The target is a DUF6036 domain-containing protein.

Target sequence: MNRKDLEHIIRAAGEIAGVQKVIILGSQAILAQFPHLSEPFPEIDNSEISLMIQHRETLIRSVEADLMIPDSADKTEMVEGAIGELSSFHDTFGYYAQGVDLTTSRLPEGWENRLVEICNENTNGISGLCLEIHDLIISKLYAGRKKDIDFFKAALDIGLLSRETLAERLSKTSMTDKYRDMIKDYINKGFAQ

Starting binder sequence: MSLLARLMWRLYEETADMSAEEAIKRAREYLEEHIDEFETEEEKKEFASVVDQFIKWLEKKSQ

Folding the sequences together gives this model.
């Protein structure tokens, strides 16, 4: 999805739920820090630029915005019911919200204080609070699905990530030491290449 | 990702909200500022070629 699509979801979710803040989790949270990822890139005849464009497409491919209304599972469910998958909103616009909660997510300690705000005229003053890129990447590496690994590689390859920051966030994420060491090795191999 | 791709992504982001004329001027400056970060003449020629294509894209966009 593009940045304006995410802004539209934030506005709709806030208006439906009667709230001023929506938390954005999942891949499209990236559009807060990097709004231009979704804009047309120049057509340049070069193999390294073509590879960068493919990685960009991987980062913005999803039409699903994973969201949560702070402290209200009921309001989160209300939003998903109105603008979720297969809603008339989805049929009309081609993108949708999915209600999520924190029971299945692993986020680095302090993630709430690092949220990146989207709040403008297009959101009608409603705040979309989006995961910071390193917290987002740690959550994806923890999940470890092929699509999550592809997302990590794409963000790494276009230079959005700091090795030192990922290591710090990994150390502050609850998991077994064995699993942490495995993820640590994967991060280190990614940056060495 | 190559140094080339990182530099071009930065240039694109930096110039996204500029007029085409301003972006073209910035792209020429950017080439001079960063050309010496490449080790070989082949890499420098590749960078110059990519920046030239970016400028040509901006010229078309302004018309």
């Amino acid at each position: 999805m593009n940045r304006k699509d995410l802004e539209h979801i934030i506005r709709a979710a806030g208006e439906i739920a009667g709230v001023q803040k929506v938390i954005i989790l999942g891949s499209q949270a990236i559009l807060a820090q990097f709004p231009h990822l979704s804009e047309p890139f120049p057509e340049i005849d070069n193999s390294e630029i073509s590879l960068m464009i493919q990685h960009r497409e991987t980062l913005i491919r999803s039409v699903e915005a994973d969201l949560m209304i702070p402290d209200s599972a009921d309001k989160t469910e209300m939003v998903e019911g109105a603008i979720g998958e297969l809603s008339s909103f989805h049929d009309t616009f081609g993108y949708y919200a999915q209600g999520v909660d924190l029971t299945t997510s692993r986020l680095p300690e302090g993630w709430e204080n690092r949220l990146v705000e989207i709040c403008n005229e297009n959101t009608n003053g409603i705040s979309g609070l989006c995961l910071e890129i390193h917290d987002l990447i740690i959550s994806k590496l923890y999940a470890g699905r092929k699509k999550d690994i592809d997302f990590f590689k794409a963000a790494l390859d276009i230079g959005l990530l700091s090795r030192e920051t990922l290591a710090e966030r990994l150390s502050k994420t609850s998991m077994t030491d064995k699993y942490r060491d495995m993820i640590k090795d994967y991060i280190n191999k990614g940056f060495a290449q | 990702m190559s140094l080339l791709a990182r530099l071009m992504w930065r240039l694109y982001e930096e110039t996204a909200d500029m007029s085409a004329e301003e972006a073209i001027k910035r792209a020429r400056e950017y080439l001079e500022e960063h050309i010496d970060e490449f080790e070989t003449e082949e890499e420098k020629k590749e960078f110059a070629s990519v920046v030239d294509q970016f400028i040509k894209w901006l010229e078309k966009k302004s018309q």

Every structure and binding effect described here is a computational prediction, not a measurement.

The first variant changes the binder from M to V at position 1 and A to I at position 5. Its predicted grip on the target is about as tight as before. Binder V1 gives up target M52 and reaches G159, while I5 keeps target M52 and adds E48 and I158. The contacts seem to be redistributed with little net gain, and the starting design remains the running best.

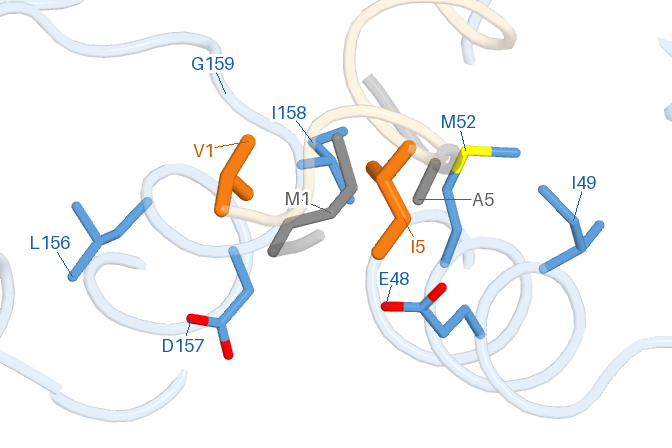
M to V at position 1 and A to I at position 5, with old side chains in gray, new ones in orange and target residues, including E48, M52 and I158, in blue. The close-ups each come from a single predicted structure, whose polar contacts are dashed; the text counts only contacts that most of the models share.

With L to M at position 4 and V to L at position 50, the binder is predicted to perform worse than the running best. Binder M4 loses target E48 and finds no stable partner, and L50 keeps target I44 and N46 but loses I49. Leucine may fit this patch less well than the compact valine, though either swap could be responsible. Neither is kept.

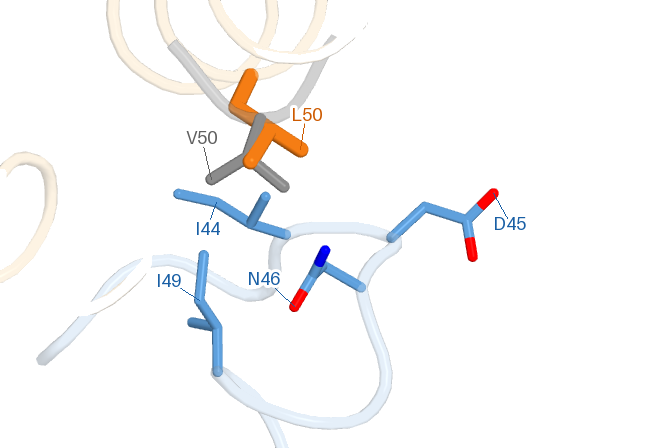
V to L at position 50, beside target I44, N46 and I49.

Our model suggests that swapping M to I at position 8 and Y to L at position 12 has little effect on recognition of the target. Binder I8 still rests against target I49. L12 retains target F41 and P42 but cannot make tyrosine's hydrogen bonds to the backbone of E39 and P40, so those bonds appear dispensable in this combination. The running best is unchanged.

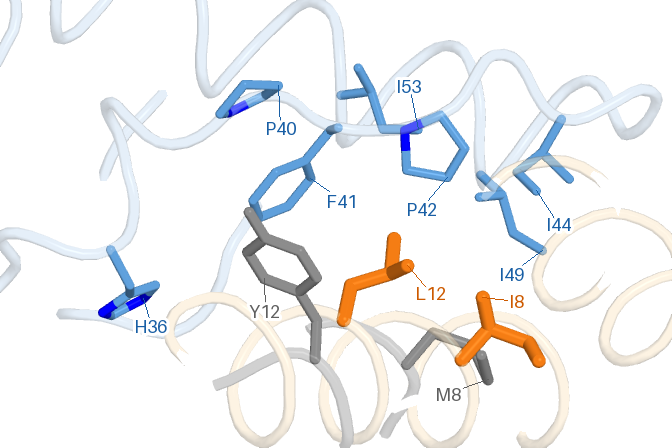
Y to L at position 12 and M to I at position 8, with target P40, F41, P42 and I49.

Once S to D at position 2 and M to P at position 8 are made, the modelled interaction is undermined. Binder S2 had a hydrogen bond to target E48, whereas D2 puts a negative charge beside that acidic side chain. P8 still touches target I49, but proline tends to disrupt helices like the one it sits in. Both are plausible costs, and the variant is dropped.

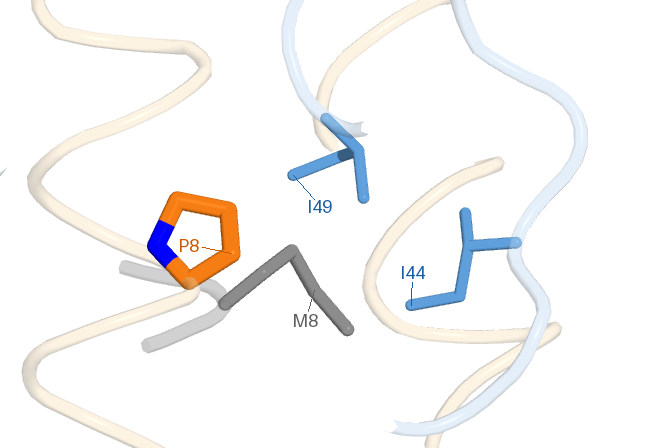
M to P at position 8, near target I44 and I49.

The variant with Y to H at position 12 and F to Y at position 54 has a tighter predicted grip than before. In the binder's first helix, H12 lies against target E39 and F41 and keeps the hydrogen bond to the P40 backbone. In the third helix, Y54 adds target I44 to its P42 contact, and W57 gains target P40. Rings with polar groups may suit this target loop, which offers both nonpolar side chains and accessible backbone. Both swaps enter the running best.

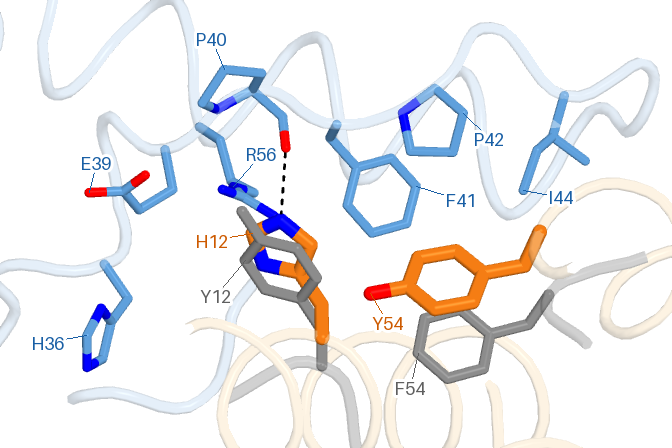
Y to H at position 12 and F to Y at position 54, with target E39, P40, F41, P42 and I44.

Carrying W to E at position 9 and Y to W at position 54, the binder is predicted to perform far worse than the running best. Binder W9 had covered target L37, M52, R56 and I158, and Y54 had met target P42 and I44. The variant cannot be placed reliably, so its contacts are unknown. A charge on a largely nonpolar patch could be to blame, as could extra bulk at position 54. Both swaps are discarded.

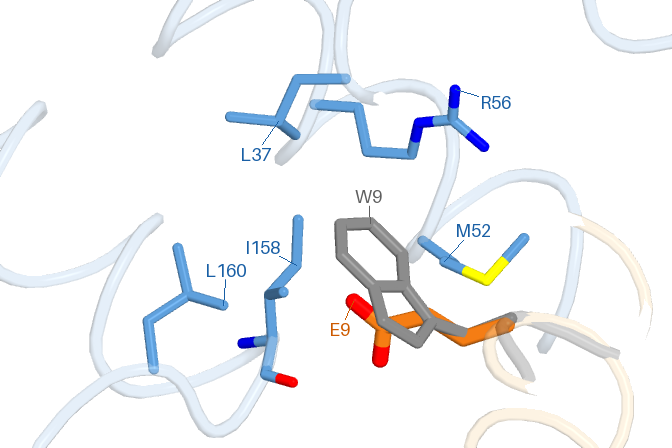
W to E at position 9, with the variant laid onto the earlier design's pose near target L37, M52, R56 and I158.

Our model suggests that M to F at position 1, together with M to V at position 8, hinders recognition. Binder F1 keeps target M52 and I158 and spreads onto E48, L51, H55 and D157, while V8 stays on target I49. These broader contacts do not explain the decline, although valine's poor fit to helices might contribute. The running best stands.

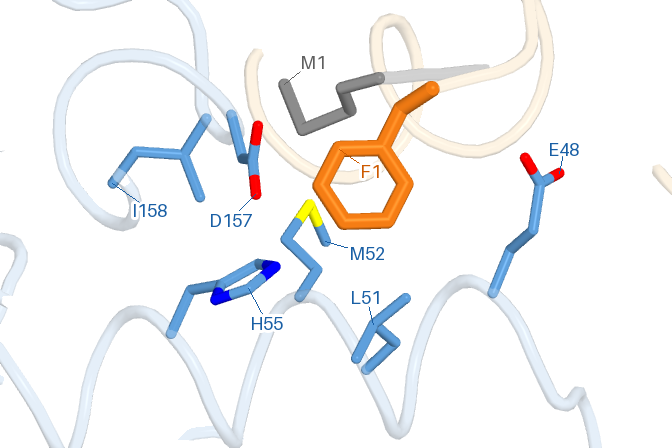
M to F at position 1, among target E48, L51, M52, H55, D157 and I158.

After W to Y at position 9 and H to E at position 12, the computed interaction is weakened. Binder Y9 leaves target M52 and R56 and forms a hydrogen bond to H36. E12 makes a salt bridge with target R56 but loses the bond to the P40 backbone. The new polar pairings apparently fail to repay what is lost, and neither swap is retained.

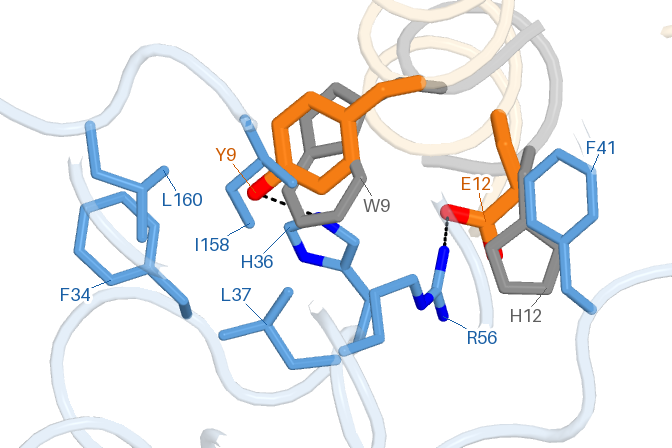
W to Y at position 9 and H to E at position 12, with target H36, L37, F41, R56 and I158.

A variant with H to Y at position 12 and W to Y at position 57 has a looser predicted grip than the running best. Binder Y12 still bonds to the target P40 backbone, but trades E39 for P42. The smaller ring at position 57 keeps target P42 and no longer reaches P40. Either change along this loop could account for the result, and both are set aside.

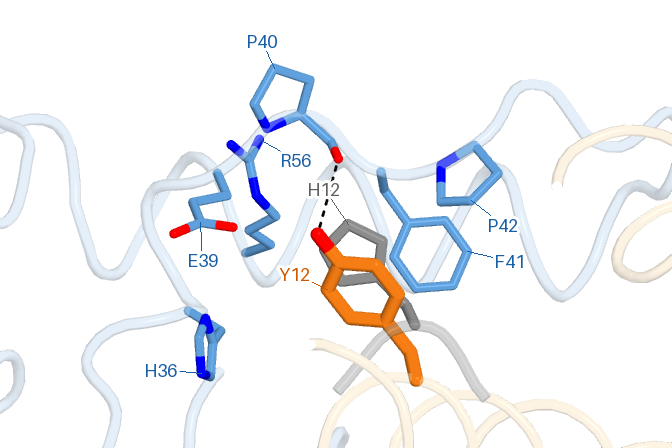
H to Y at position 12, beside target E39, P40, F41 and P42.

Against the target, the form with H to F at position 12 and V to A at position 50 is expected to do worse than the running best. Binder F12 touches target F41 and P42, but its ring cannot hydrogen-bond to the P40 backbone. A50 only grazes target I44 and I49, where valine sat firmly. Lost bonding and thinner packing probably both matter, and the variant goes no further.

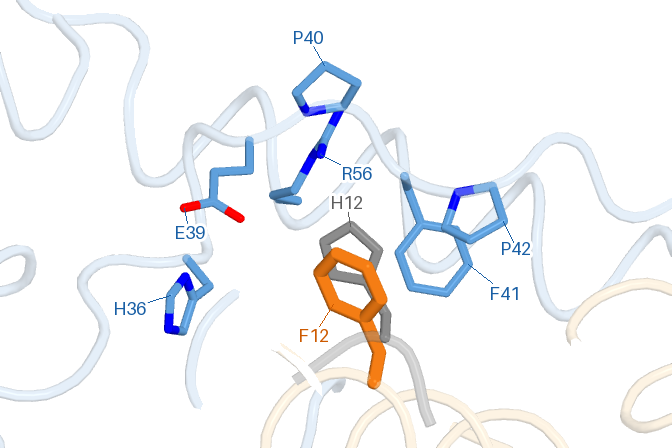
H to F at position 12, with target E39, P40, F41 and P42.

Our model suggests that E to D at position 13 and E to R at position 46 leave recognition about the same. Binder position 13 hardly meets target H36 with either side chain. Arginine at position 46 removes a like-charge pairing with target E48, but also gives up the hydrogen bond to target N46. These effects may cancel or simply be small, and the running best stays.

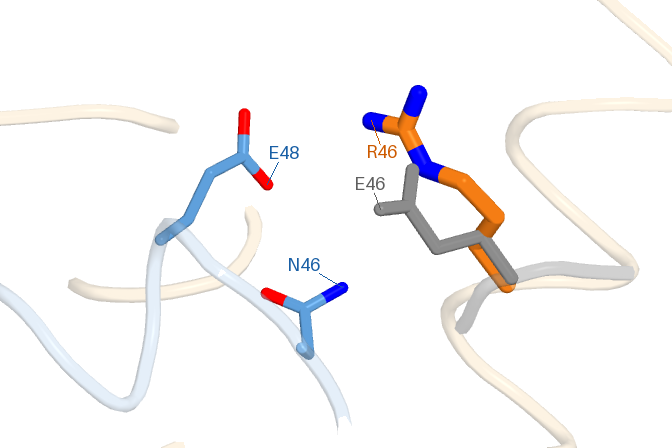
E to R at binder position 46, near target N46 and E48.

Once S to Y at position 2 and W to F at position 57 are made, the predicted interaction is undermined. Binder Y2 leans on target E48 without serine's hydrogen bond. F57 holds target P42 but loses P40, as tyrosine did there, which suggests that tryptophan's larger ring is useful. The two effects cannot be separated, and neither swap is adopted.

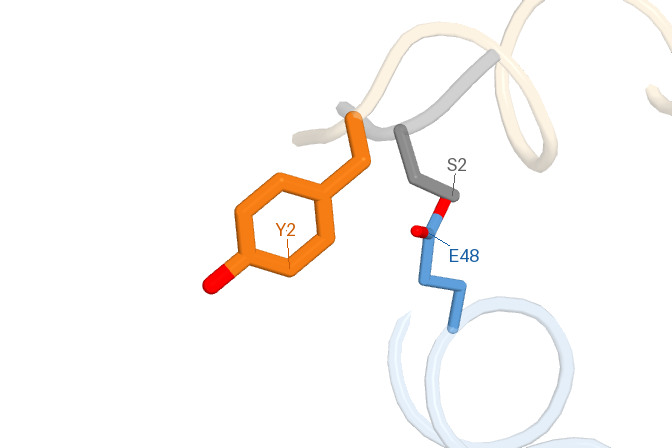
S to Y at position 2, next to target E48.

With A to V at position 16 and E to D at position 46, the variant's modelled grip is tighter than before. Binder V16 keeps target H36 and extends to E39, and binder E13 now settles against H36 too. The shorter D46 loses its hydrogen bond to target N46 but is no longer close to the negative charge of E48. Added packing, reduced repulsion or both may explain the gain. This variant becomes the running best.

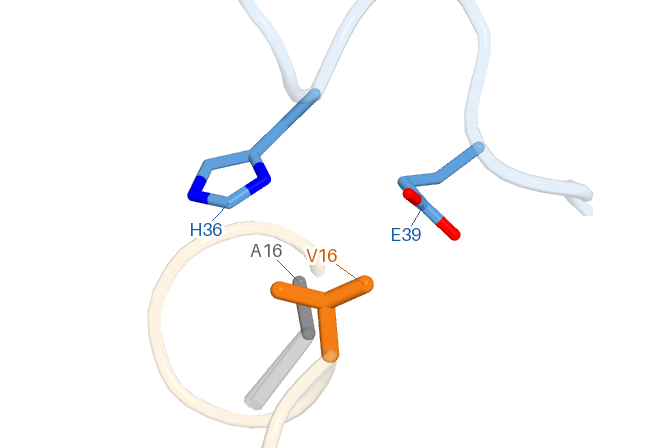
A to V at position 16, beside target H36 and E39.

The form with S to Y at position 2 and W to V at position 9 is predicted to perform on a par with the running best. Binder Y2 again lacks the hydrogen bond to target E48, and V9 keeps only target M52. Meanwhile, binder R6 gains hydrogen bonds to the backbone of target L156 and D157 and touches I158, which may compensate. A large ring at position 9 seems unnecessary, but the swaps are not carried forward.

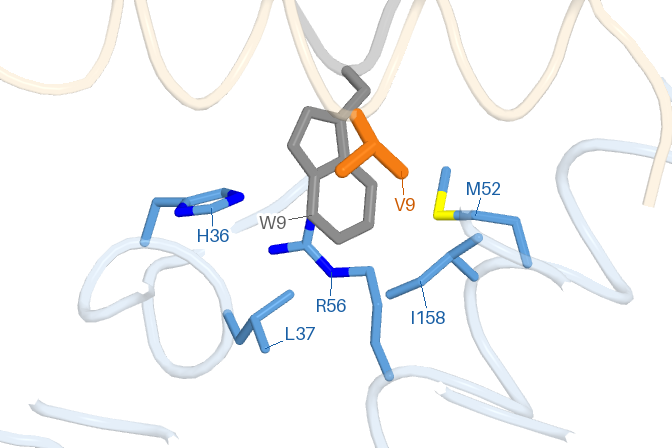
W to V at position 9, with target L37, M52, R56 and I158.

Our model suggests that M to N at position 1 and V to Y at position 50 severely hinder recognition. Binder M1 had rested on target M52 and I158, with a backbone hydrogen bond to D157, and V50 had sat among target I44, N46 and I49. No dependable arrangement emerges for the variant, so crowding by the much larger tyrosine is only a possible cause. The running best is retained.

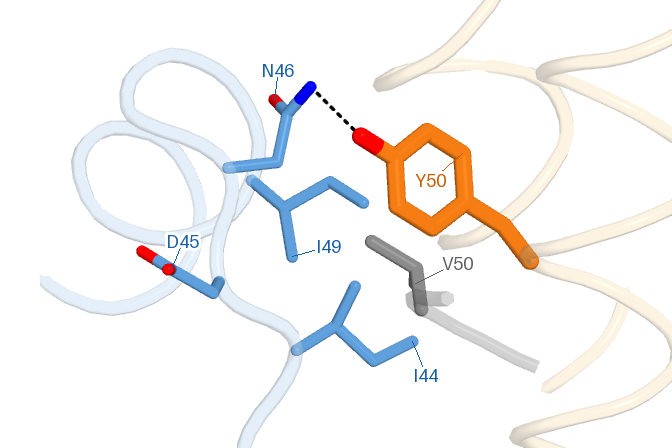
V to Y at position 50, near target I44, D45, N46 and I49.

When L to A at position 4 and A to I at position 5 are made, the computed interaction is weakened. Binder position 4 only skims the target before and after. I5 adds target E48 and I158, but binder M1 loses target M52 and its backbone bond with D157. Isoleucine was tolerated earlier with a different partner swap, so the cost may lie in losing L4 or in the combination. Both swaps are dropped.

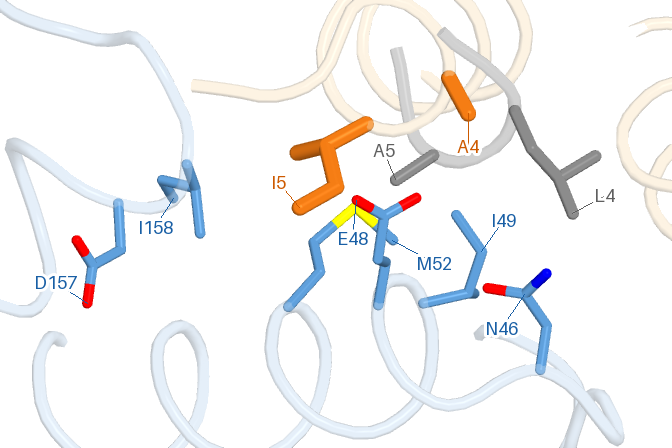
A to I at position 5 and L to A at position 4, with target E48, I49, M52 and I158.

The variant with E to Q at position 13 and Q to I at position 53 has a far looser predicted grip than the running best. Binder Q13 preserves the contact with target H36. I53 still meets target I44, but its nonpolar side chain cannot replace glutamine's hydrogen bond to the D45 backbone. That missing bond is the likeliest cause, though it is not tested alone. The variant is rejected.

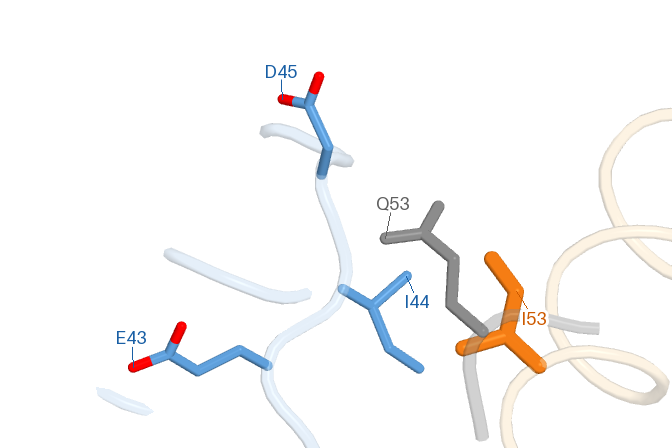
Q to I at binder position 53, beside target E43, I44 and D45.

With A to V at position 5 and W to L at position 9, the binder is predicted to perform better than the running best. Binder V5 adds target E48 to its M52 contact, L9 keeps target M52 and I158 while releasing L37 and R56, and L4 comes to rest on target I49. Moderately sized aliphatic side chains may let the first helix seat more comfortably around M52. Both swaps are kept.

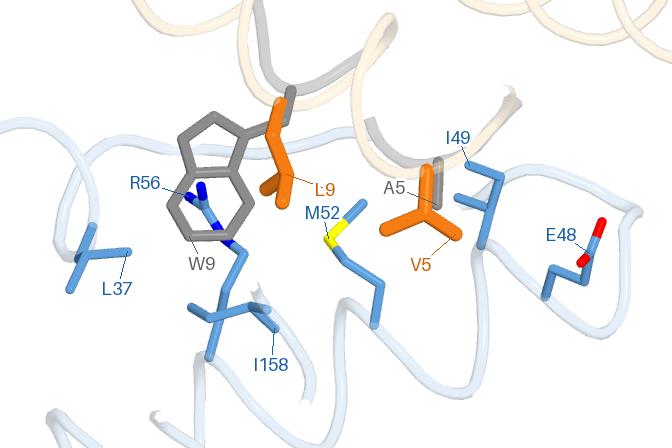
W to L at position 9 and A to V at position 5, with target E48, I49, M52 and I158.

That variant is the best overall and is predicted to bind far better than the starting design. It differs from the start in carrying V5, L9, H12, V16, D46 and Y54, and its interface is modelled with confidence.

Final binder sequence: MSLLVRLMLRLHEETVDMSAEEAIKRAREYLEEHIDEFETEEEKKDFASVVDQYIKWLEKKSQ

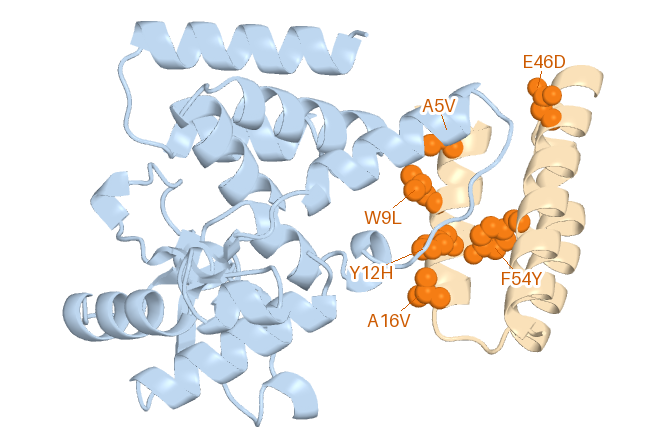
The whole final complex, with the target in pale blue, the binder in pale orange and the side chains that differ from the start as orange spheres.

Because the swaps come in pairs, preferences at single positions are inferences. On the target surface formed by E48, I49, M52 and I158, the predictions favor nonpolar side chains from the binder's first helix: L4, V5, M8 and L9, with S2 nearby to hydrogen-bond to target E48. Along the target stretch from H36 to P42, they favor binder H12, which combines ring packing with a backbone hydrogen bond, the small hydrophobic V16, and the aromatic Y54 and W57. Around target I44, D45 and N46, they favor a compact branched valine at binder position 50 and a glutamine at position 53 that can bond to the backbone. The short D46 goes with these, keeping its charge clear of target E48.

The predictions argue against enlarging or shrinking binder V50, removing the polar group of Q53, or using a smaller ring at position 57. They also disfavor variants with an acidic residue at position 2, 9 or 12, or with proline at position 8. Broader contact alone is no guarantee of better predicted binding: the favored designs pair well-sized nonpolar side chains with hydrogen bonds to the target's loop backbone at P40 and D45.